# Tuning a minibinder against an MmcQ/YjbR family protein

The binder covers a patch of loops, strands and helix on an MmcQ/YjbR family DNA-binding protein from Undibacterium. Aromatic side chains and methionines lie among charged residues here, and the 93-residue minibinder meets them mainly with its second and third helices and the loop between.

Target: MDFNLARDFCSRLPGAVVETKWGSDLVFSVGKKMFAVSWLRDDVLRNFSFKVEDQRFLEFTDRPHIVPAPYMARAKWIQVVDAMAMSDAEALELLQASYNLIFSRLTKKLQREITHE

Starting binder: GFRRVRELRRILNRVIRRVRRRAGDSPETRRFIRNLQDLRDLYEGYPDVKDDEDDRFVVRYARDRINRNPELKAQVERYITPEEMEEIEDLAR

Predicted complex (target, then binder):
């Protein structure tokens, strides 16, 4: 998983807002709800955390280099701590799924505003 | 809403006011106030806080973000009172 490719992908999603928060976190939001977070230190993305489907949480956290996201495991967020954890293709698929999960919980009004419908 | 989140926001608002009163206007001070505001507003974007027990994790996350950033930690420690720090630790339990 190339974390820079992941950042670029997340920032191009419809209505995505990218902000540095709390000094060293790169935060990706849609409708003011986070769908991914990366630790930014010395201009390097050190990990990537995002939401997965509840039923797949244990599948991912059983893999090397993937842990329950600290303080977010109850919400079924995972943290990828090494680029070796998965391919770019799987990573982009899962980041899209994280975005979709968060987007689907926004109000219908906000969803329409983001998609211009 | 959630009691722990409300108390954390109250503490952070006091610290923000203290920084505005005591610090000169500088890019560093503006960035520090922004970081405090982002910590105060963390709950708005935090994933799936479903009940009152879950807001404990919001406080723990906020504390962790401060502690992992030495510059931010030093800035917070300059302006937060020992009593306010103890309040945050208590909320995080």
């Amino acid at each position: 998983m190339d974390f820079n490719l992941a950042r670029d992908f997340c920032s191009r999603l419809p209505g995505a807002v990218v902000e540095t928060k709390w000094g060293s976190d790169l935060v990706f939001s849609v409708g003011k709800k986070m769908f991914a977070v990366s630790w930014l230190r010395d201009d390097v993305l050190r990990n990537f955390s995002f939401k997965v489907e509840d039923q797949r949480f244990l599948e991912f956290t059983d893999r090397p280099h993937i842990v329950p996201a600290p303080y977010m495991a109850r919400a079924k967020w995972i943290q990828v701590v090494d680029a070796m954890a998965m391919s770019d293709a799987e990573a982009l698929e899962l980041l899209q799924a994280s975005y979709n999960l968060i987007f689907s919980r926004l109000t219908k009004k906000l969803q329409r505003e983001i998609t211009h419908e | 809403g959630f009691r722990r989140v409300r108390e954390l926001r109250r503490i952070l608002n006091r610290v923000i006011r203290r920084v505005r009163r005591r610090a000169g206007d500088s890019p560093e001070t503006r960035r520090f106030i922004r970081n405090l505001q982002d910590l105060r507003d963390l709950y708005e974007g935090y994933p799936d806080v479903k009940d009152d027990e879950d807001d404990r994790f919001v406080v723990r996350y906020a504390r962790d973000r401060i502690n992992r950033n030495p510059e931010l930690k030093a800035q917070v420690e300059r302006y937060i009172t020992p009593e306010e720090m103890e309040e945050i630790e208590d909320l995080a339990r």

All the structures, and every gain, loss or tie below, are computed rather than measured. Each candidate mutates the best binder so far, the parent, and replaces it only by doing better.

## 1. N69->T

The binder's N69, in the loop after helix 3, only grazes target residues W22, G23 and S24. The prediction for N69->T is a gain in affinity. T69 rests against G23 and hydrogen-bonds to S24, so the short, branched side chain probably fits this turn better. This candidate becomes the parent.

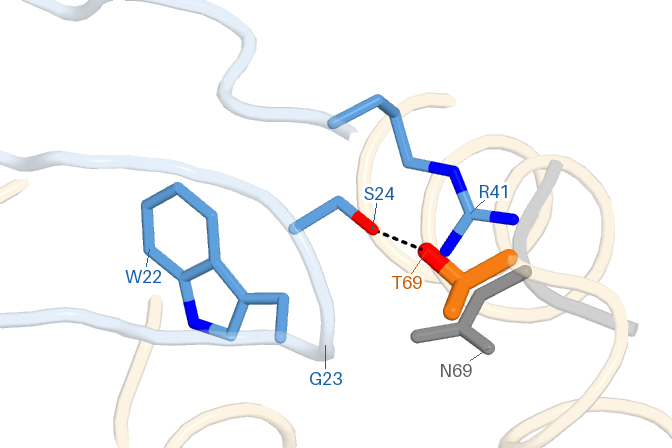
N69->T near target W22, G23, S24 and R41, with the old side chain gray, the new one orange and target residues blue. These views use one predicted model apiece and draw its polar contacts as dashes; the text follows the consensus of the predictions, so the two can differ.

## 2. P47->R

The binder's loop residue P47 nestles against target M34, M72, A75 and W77. Make it arginine, and predicted binding falls sharply. R47 finds no lasting contact, and binder residues 44 and 45 lose their backbone hydrogen bonds to target K33 and M34. A compact, rigid proline likely both fills this nonpolar spot and positions the neighboring backbone.

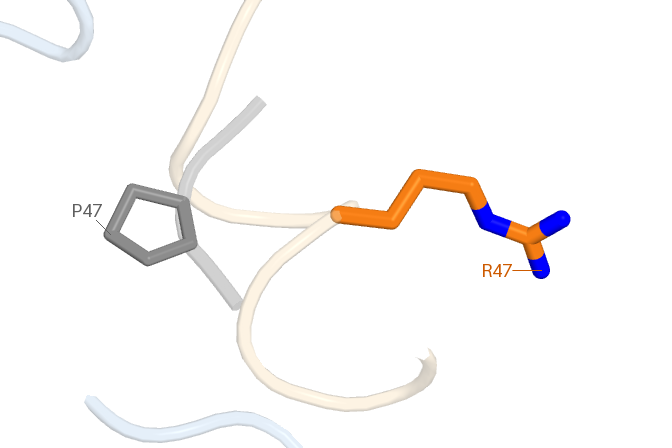
P47->R, with the old binder laid onto the new pose.

## 3. E44->A and R60->L

In helix 2, E44 hydrogen-bonds to target K33 through its backbone, while R60 in helix 3 leans on target Y71. The double mutant is expected to bind about as tightly as the parent. Both contacts survive, which suggests that neither depends on charge. The parent stays.

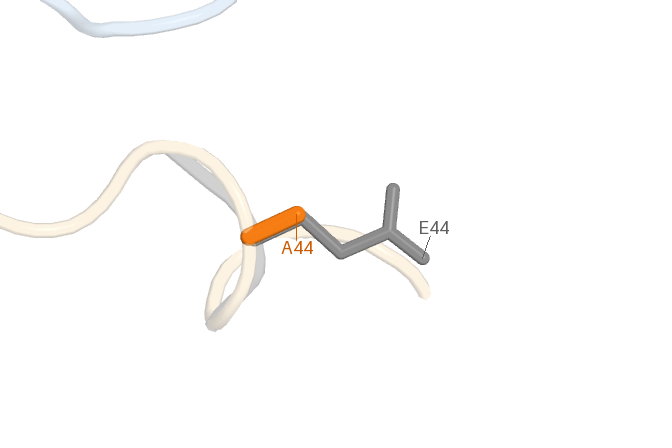
E44->A, with no target residue close enough to draw.

## 4. D64->H and L72->A

D64 in helix 3 touches target Y71, and L72 in helix 4 sits against target W22. With both mutations in place, the modelled binding is much weaker. H64 still reaches Y71, but A72 loses the tryptophan, and the binder's T69 lets go of G23 and S24. Shortening the leucine is a plausible cause, though the pair doesn't isolate it.

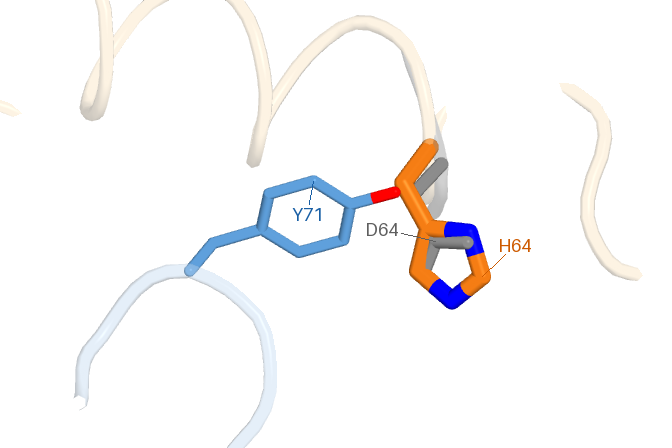
D64->H beside target Y71.

## 5. R65->L

R65 in helix 3 lies against target W22 and forms a salt bridge with target D25. The predicted result of R65->L is a loss of affinity. Leucine keeps the W22 contact but cannot pair with D25. Arginine seems to suit this spot by offering both a nonpolar stem and a charged tip.

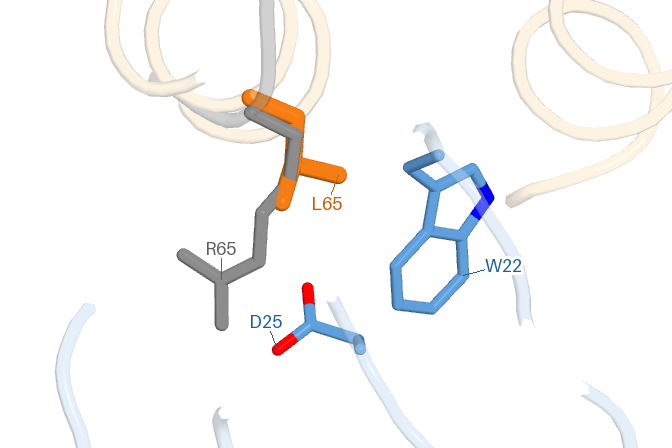
R65->L with target W22 and D25.

## 6. Y61->F and D64->S

Y61 in helix 3 touches target W22, Y71 and M72, and nearby D64 meets Y71. These mutations come out as roughly neutral for predicted affinity. F61 keeps the same partners and S64 still touches Y71, so the tyrosine hydroxyl and the aspartate charge both look dispensable. Neither mutation is kept.

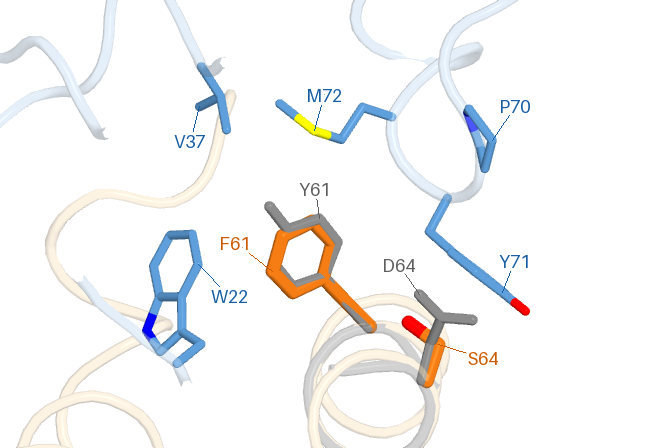
Y61->F and D64->S among target W22, V37, P70, Y71 and M72.

## 7. E44->D and L72->Y

The binder's E44 holds target K33 by a backbone hydrogen bond, and its L72 presses on target W22. Make these two swaps and computed binding drops a long way. D44 keeps the bond, but Y72 leaves W22 and merely brushes target G23. As in candidate 4, a large loss accompanies the removal of L72, hinting that its size and shape matter, though again it isn't mutated alone.

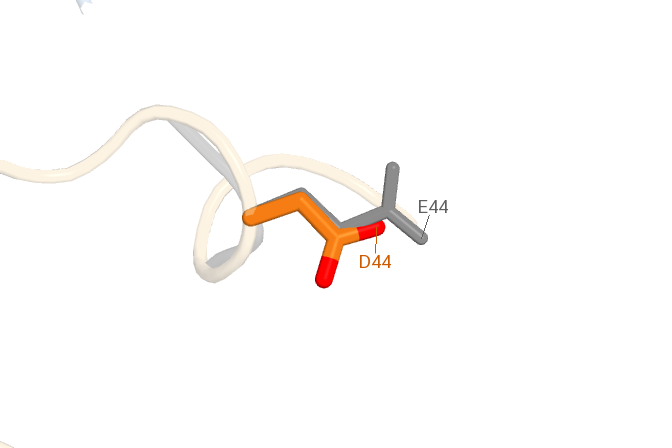
E44->D, with no target residue within drawing range.

## 8. Y61->I

This mutation replaces the binder ring that spans target W22, Y71 and M72. The candidate is expected to bind less tightly than the parent. I61 reaches only Y71, and the binder's P47 loses M72 as well. Since phenylalanine keeps the tyrosine's contacts, it probably takes a broad aromatic ring to bridge these residues.

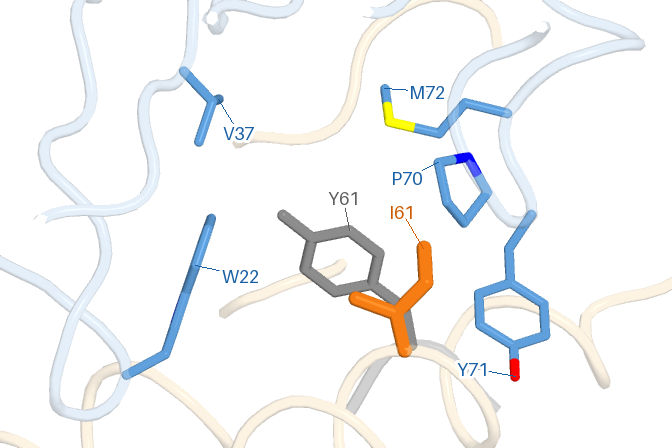
Y61->I among target W22, V37, P70, Y71 and M72.

## 9. F57->V and D64->V

Along helix 3, F57 rests on target R74 and D64 on target Y71. With valine at both positions, the modelled binding is weaker. Both valines touch Y71, and the binder's E53 picks up R74. The contacts don't single out a cause, although β-branched valines are generally poor helix formers.

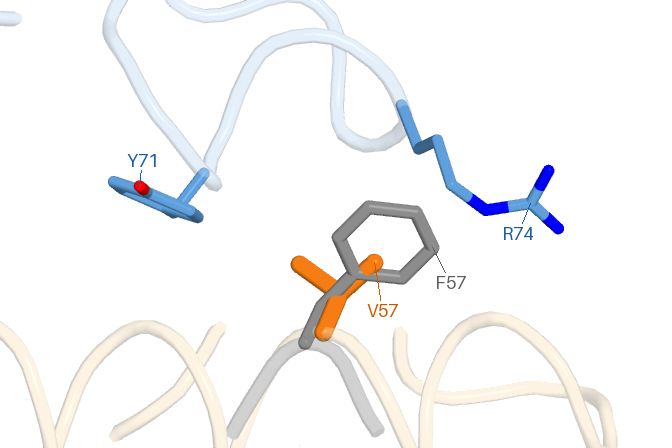
F57->V near target Y71 and R74.

## 10. L39->Y and R60->N

L39 in helix 2 sits against target W22, and the binder's R60 against target Y71. The predicted outcome is lower affinity. N60 still meets Y71, but Y39 hardly reaches W22, and salt bridges to target R41 and R74 disappear elsewhere. Tyrosine may fit poorly beside the tryptophan, but either mutation could contribute.

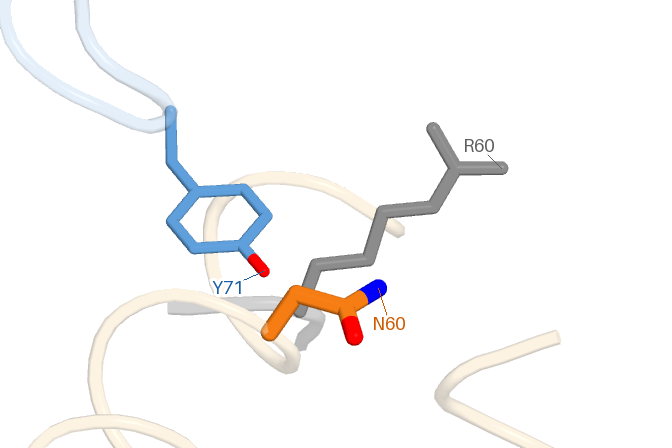
R60->N beside target Y71.

## 11. K50->Q

The binder's loop residue K50 forms a salt bridge with the target's D54. The prediction for K50->Q is little change in affinity. Glutamine only skims D54, so the bridge appears to be worth little, as is common for charge pairs exposed to water. The parent keeps K50.

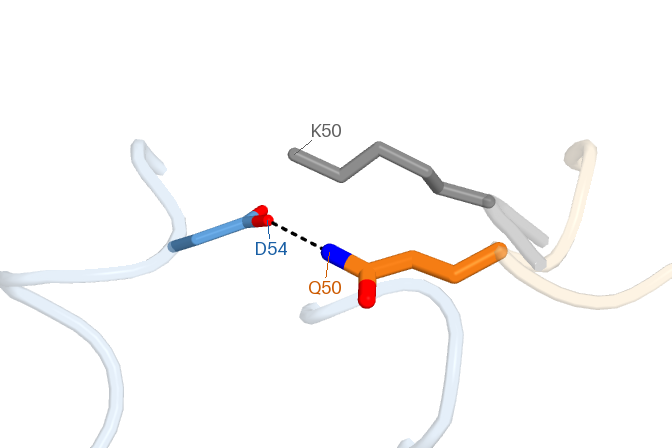
K50->Q near target D54.

## 12. R65->I

The binder's R65 pairs with target D25 while lying along target W22. Swap in isoleucine and predicted binding goes down. I65 touches W22 but not D25, and the binder's Y61 slips off W22. Both nonpolar replacements give up the salt bridge and both fare worse, which points to the charge as useful.

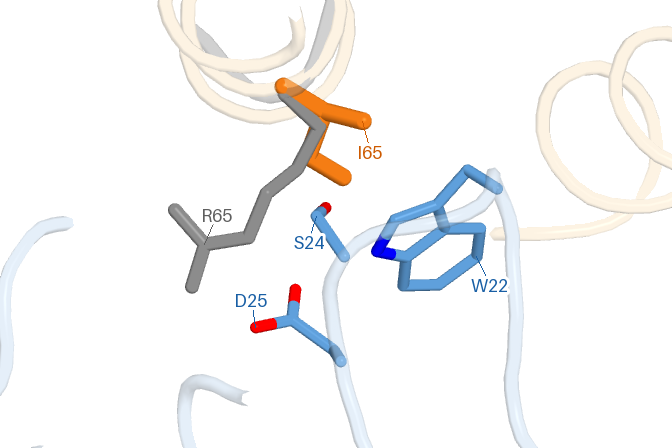
R65->I with target W22, S24 and D25.

## 13. R60->Y and Y61->I

Both helix 3 residues touch target Y71, and Y61 also reaches W22 and M72. The binder carrying this pair is expected to hold the target less tightly than the parent does. Y60 and I61 each contact only Y71. Y61->I is already unfavorable alone, and a ring one position earlier apparently cannot make up for it.

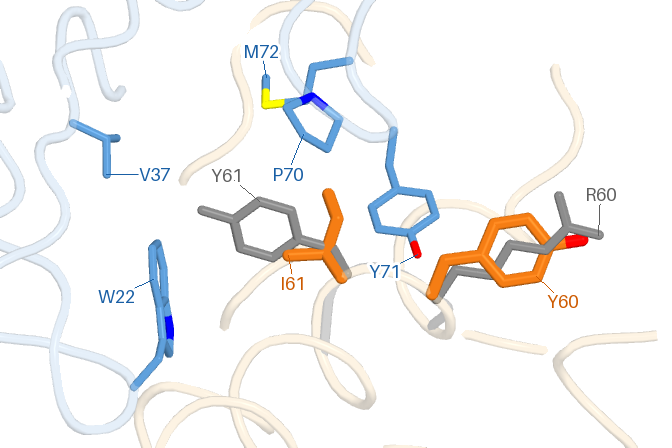
R60->Y and Y61->I among target W22, V37, P70, Y71 and M72.

## 14. F57->L and R68->A

The binder's F57 lies on target R74, while R68 in helix 3 forms a salt bridge with target D25 and touches W39. With both mutated, the modelled binding is about the same. L57 grazes Y71 and R74, and A68 has no stable contact. R68 may matter less than R65, or new contacts, such as a hydrogen bond from the binder's D64 to Y71, may compensate. The parent is unchanged.

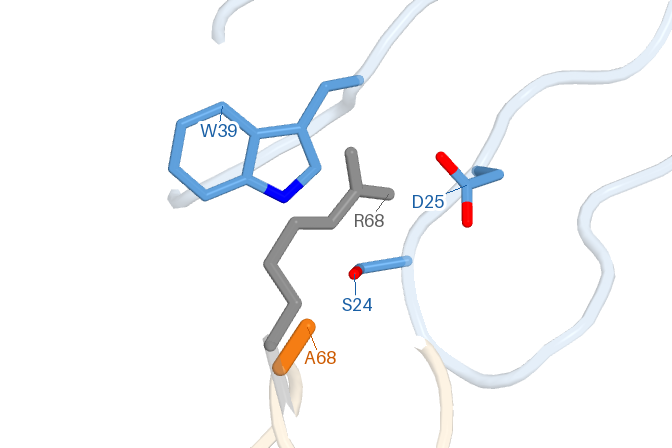
R68->A near target S24, D25 and W39.

## 15. G45->S and F57->N

G45, at the end of helix 2, makes a backbone-to-backbone hydrogen bond with target M34, and F57 rests on target R74. The predicted outcome is higher affinity. S45 keeps the bond, N57 touches target Y71, and the binder's E53 meets R74. Similar shifts appear in candidate 9, so the contacts don't explain the gain, and neither mutation can claim it alone. Both go into the new parent.

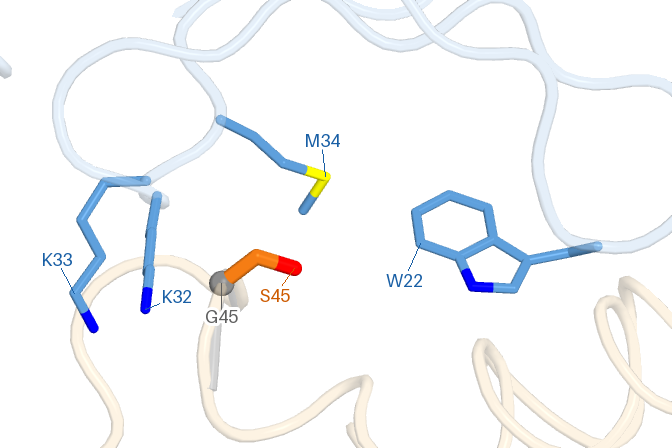
G45->S near target W22, K32, K33 and M34.

## 16. N35->K

N35 in helix 2 touches target W22 and hydrogen-bonds to the backbone of W22 and G23. For N35->K, the prediction is a loss of affinity. Lysine makes no persistent contact with the target. The short amide of asparagine probably matches this loop's backbone in a way that a long, flexible chain cannot.

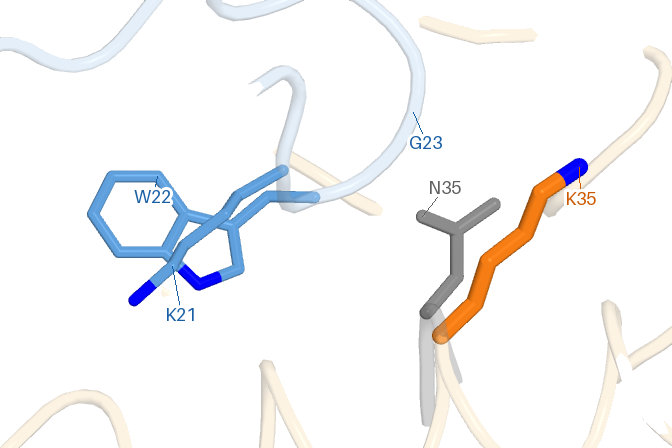
N35->K near target K21, W22 and G23.

## 17. D38->K and N57->L

D38 in helix 2 lies against target K21 and shares a backbone hydrogen bond with W22, while the binder's N57 touches target Y71. Make both mutations and computed binding goes down. Yet K38 gains a salt bridge to target E19 and a hydrogen bond to the T20 backbone, and L57 touches both Y71 and R74. Losing the W22 bond or placing a positive charge beside K21 may cost more, but N57->L could also be responsible.

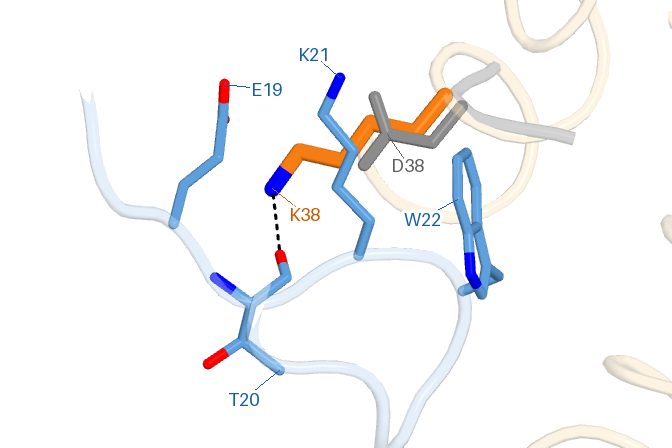
D38->K with target E19, T20, K21 and W22.

## What this target wants

The best design is candidate 15, carrying N69->T, G45->S and F57->N. Its modelled interface is confident, and it is predicted to bind much better than the starting binder.

Final binder: GFRRVRELRRILNRVIRRVRRRAGDSPETRRFIRNLQDLRDLYESYPDVKDDEDDRNVVRYARDRINRTPELKAQVERYITPEEMEEIEDLAR

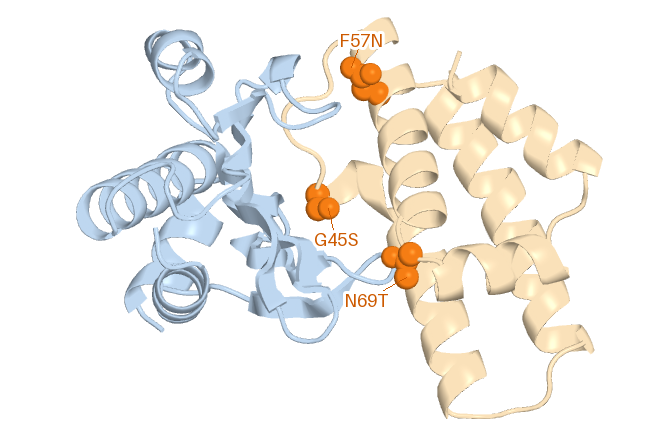
The final complex, with the target pale blue, the binder pale orange and the side chains that differ from the start as orange spheres.

The predictions favor a binder that surrounds target W22, with leucines at 39, 42 and 72 and an aromatic ring at 61 that also reaches target Y71 and M72. Around that loop, they favor short polar residues, N35 for its backbone and T69 for target S24, along with R65 to pair with target D25. They also favor proline at 47 against target M72, A75 and W77, backbone hydrogen bonds from 44 and 45 to target K33 and M34, and S45 and N57 as a pair.

Binder positions 44, 50, 60, 64 and 68 each accept a substitution with little predicted effect, though mostly in paired mutations. The predictions argue against arginine at 47, lysine at 35, isoleucine at 61 and nonpolar replacements at 65. With less certainty, they also discourage shrinking or enlarging L72 and putting tyrosine at 39.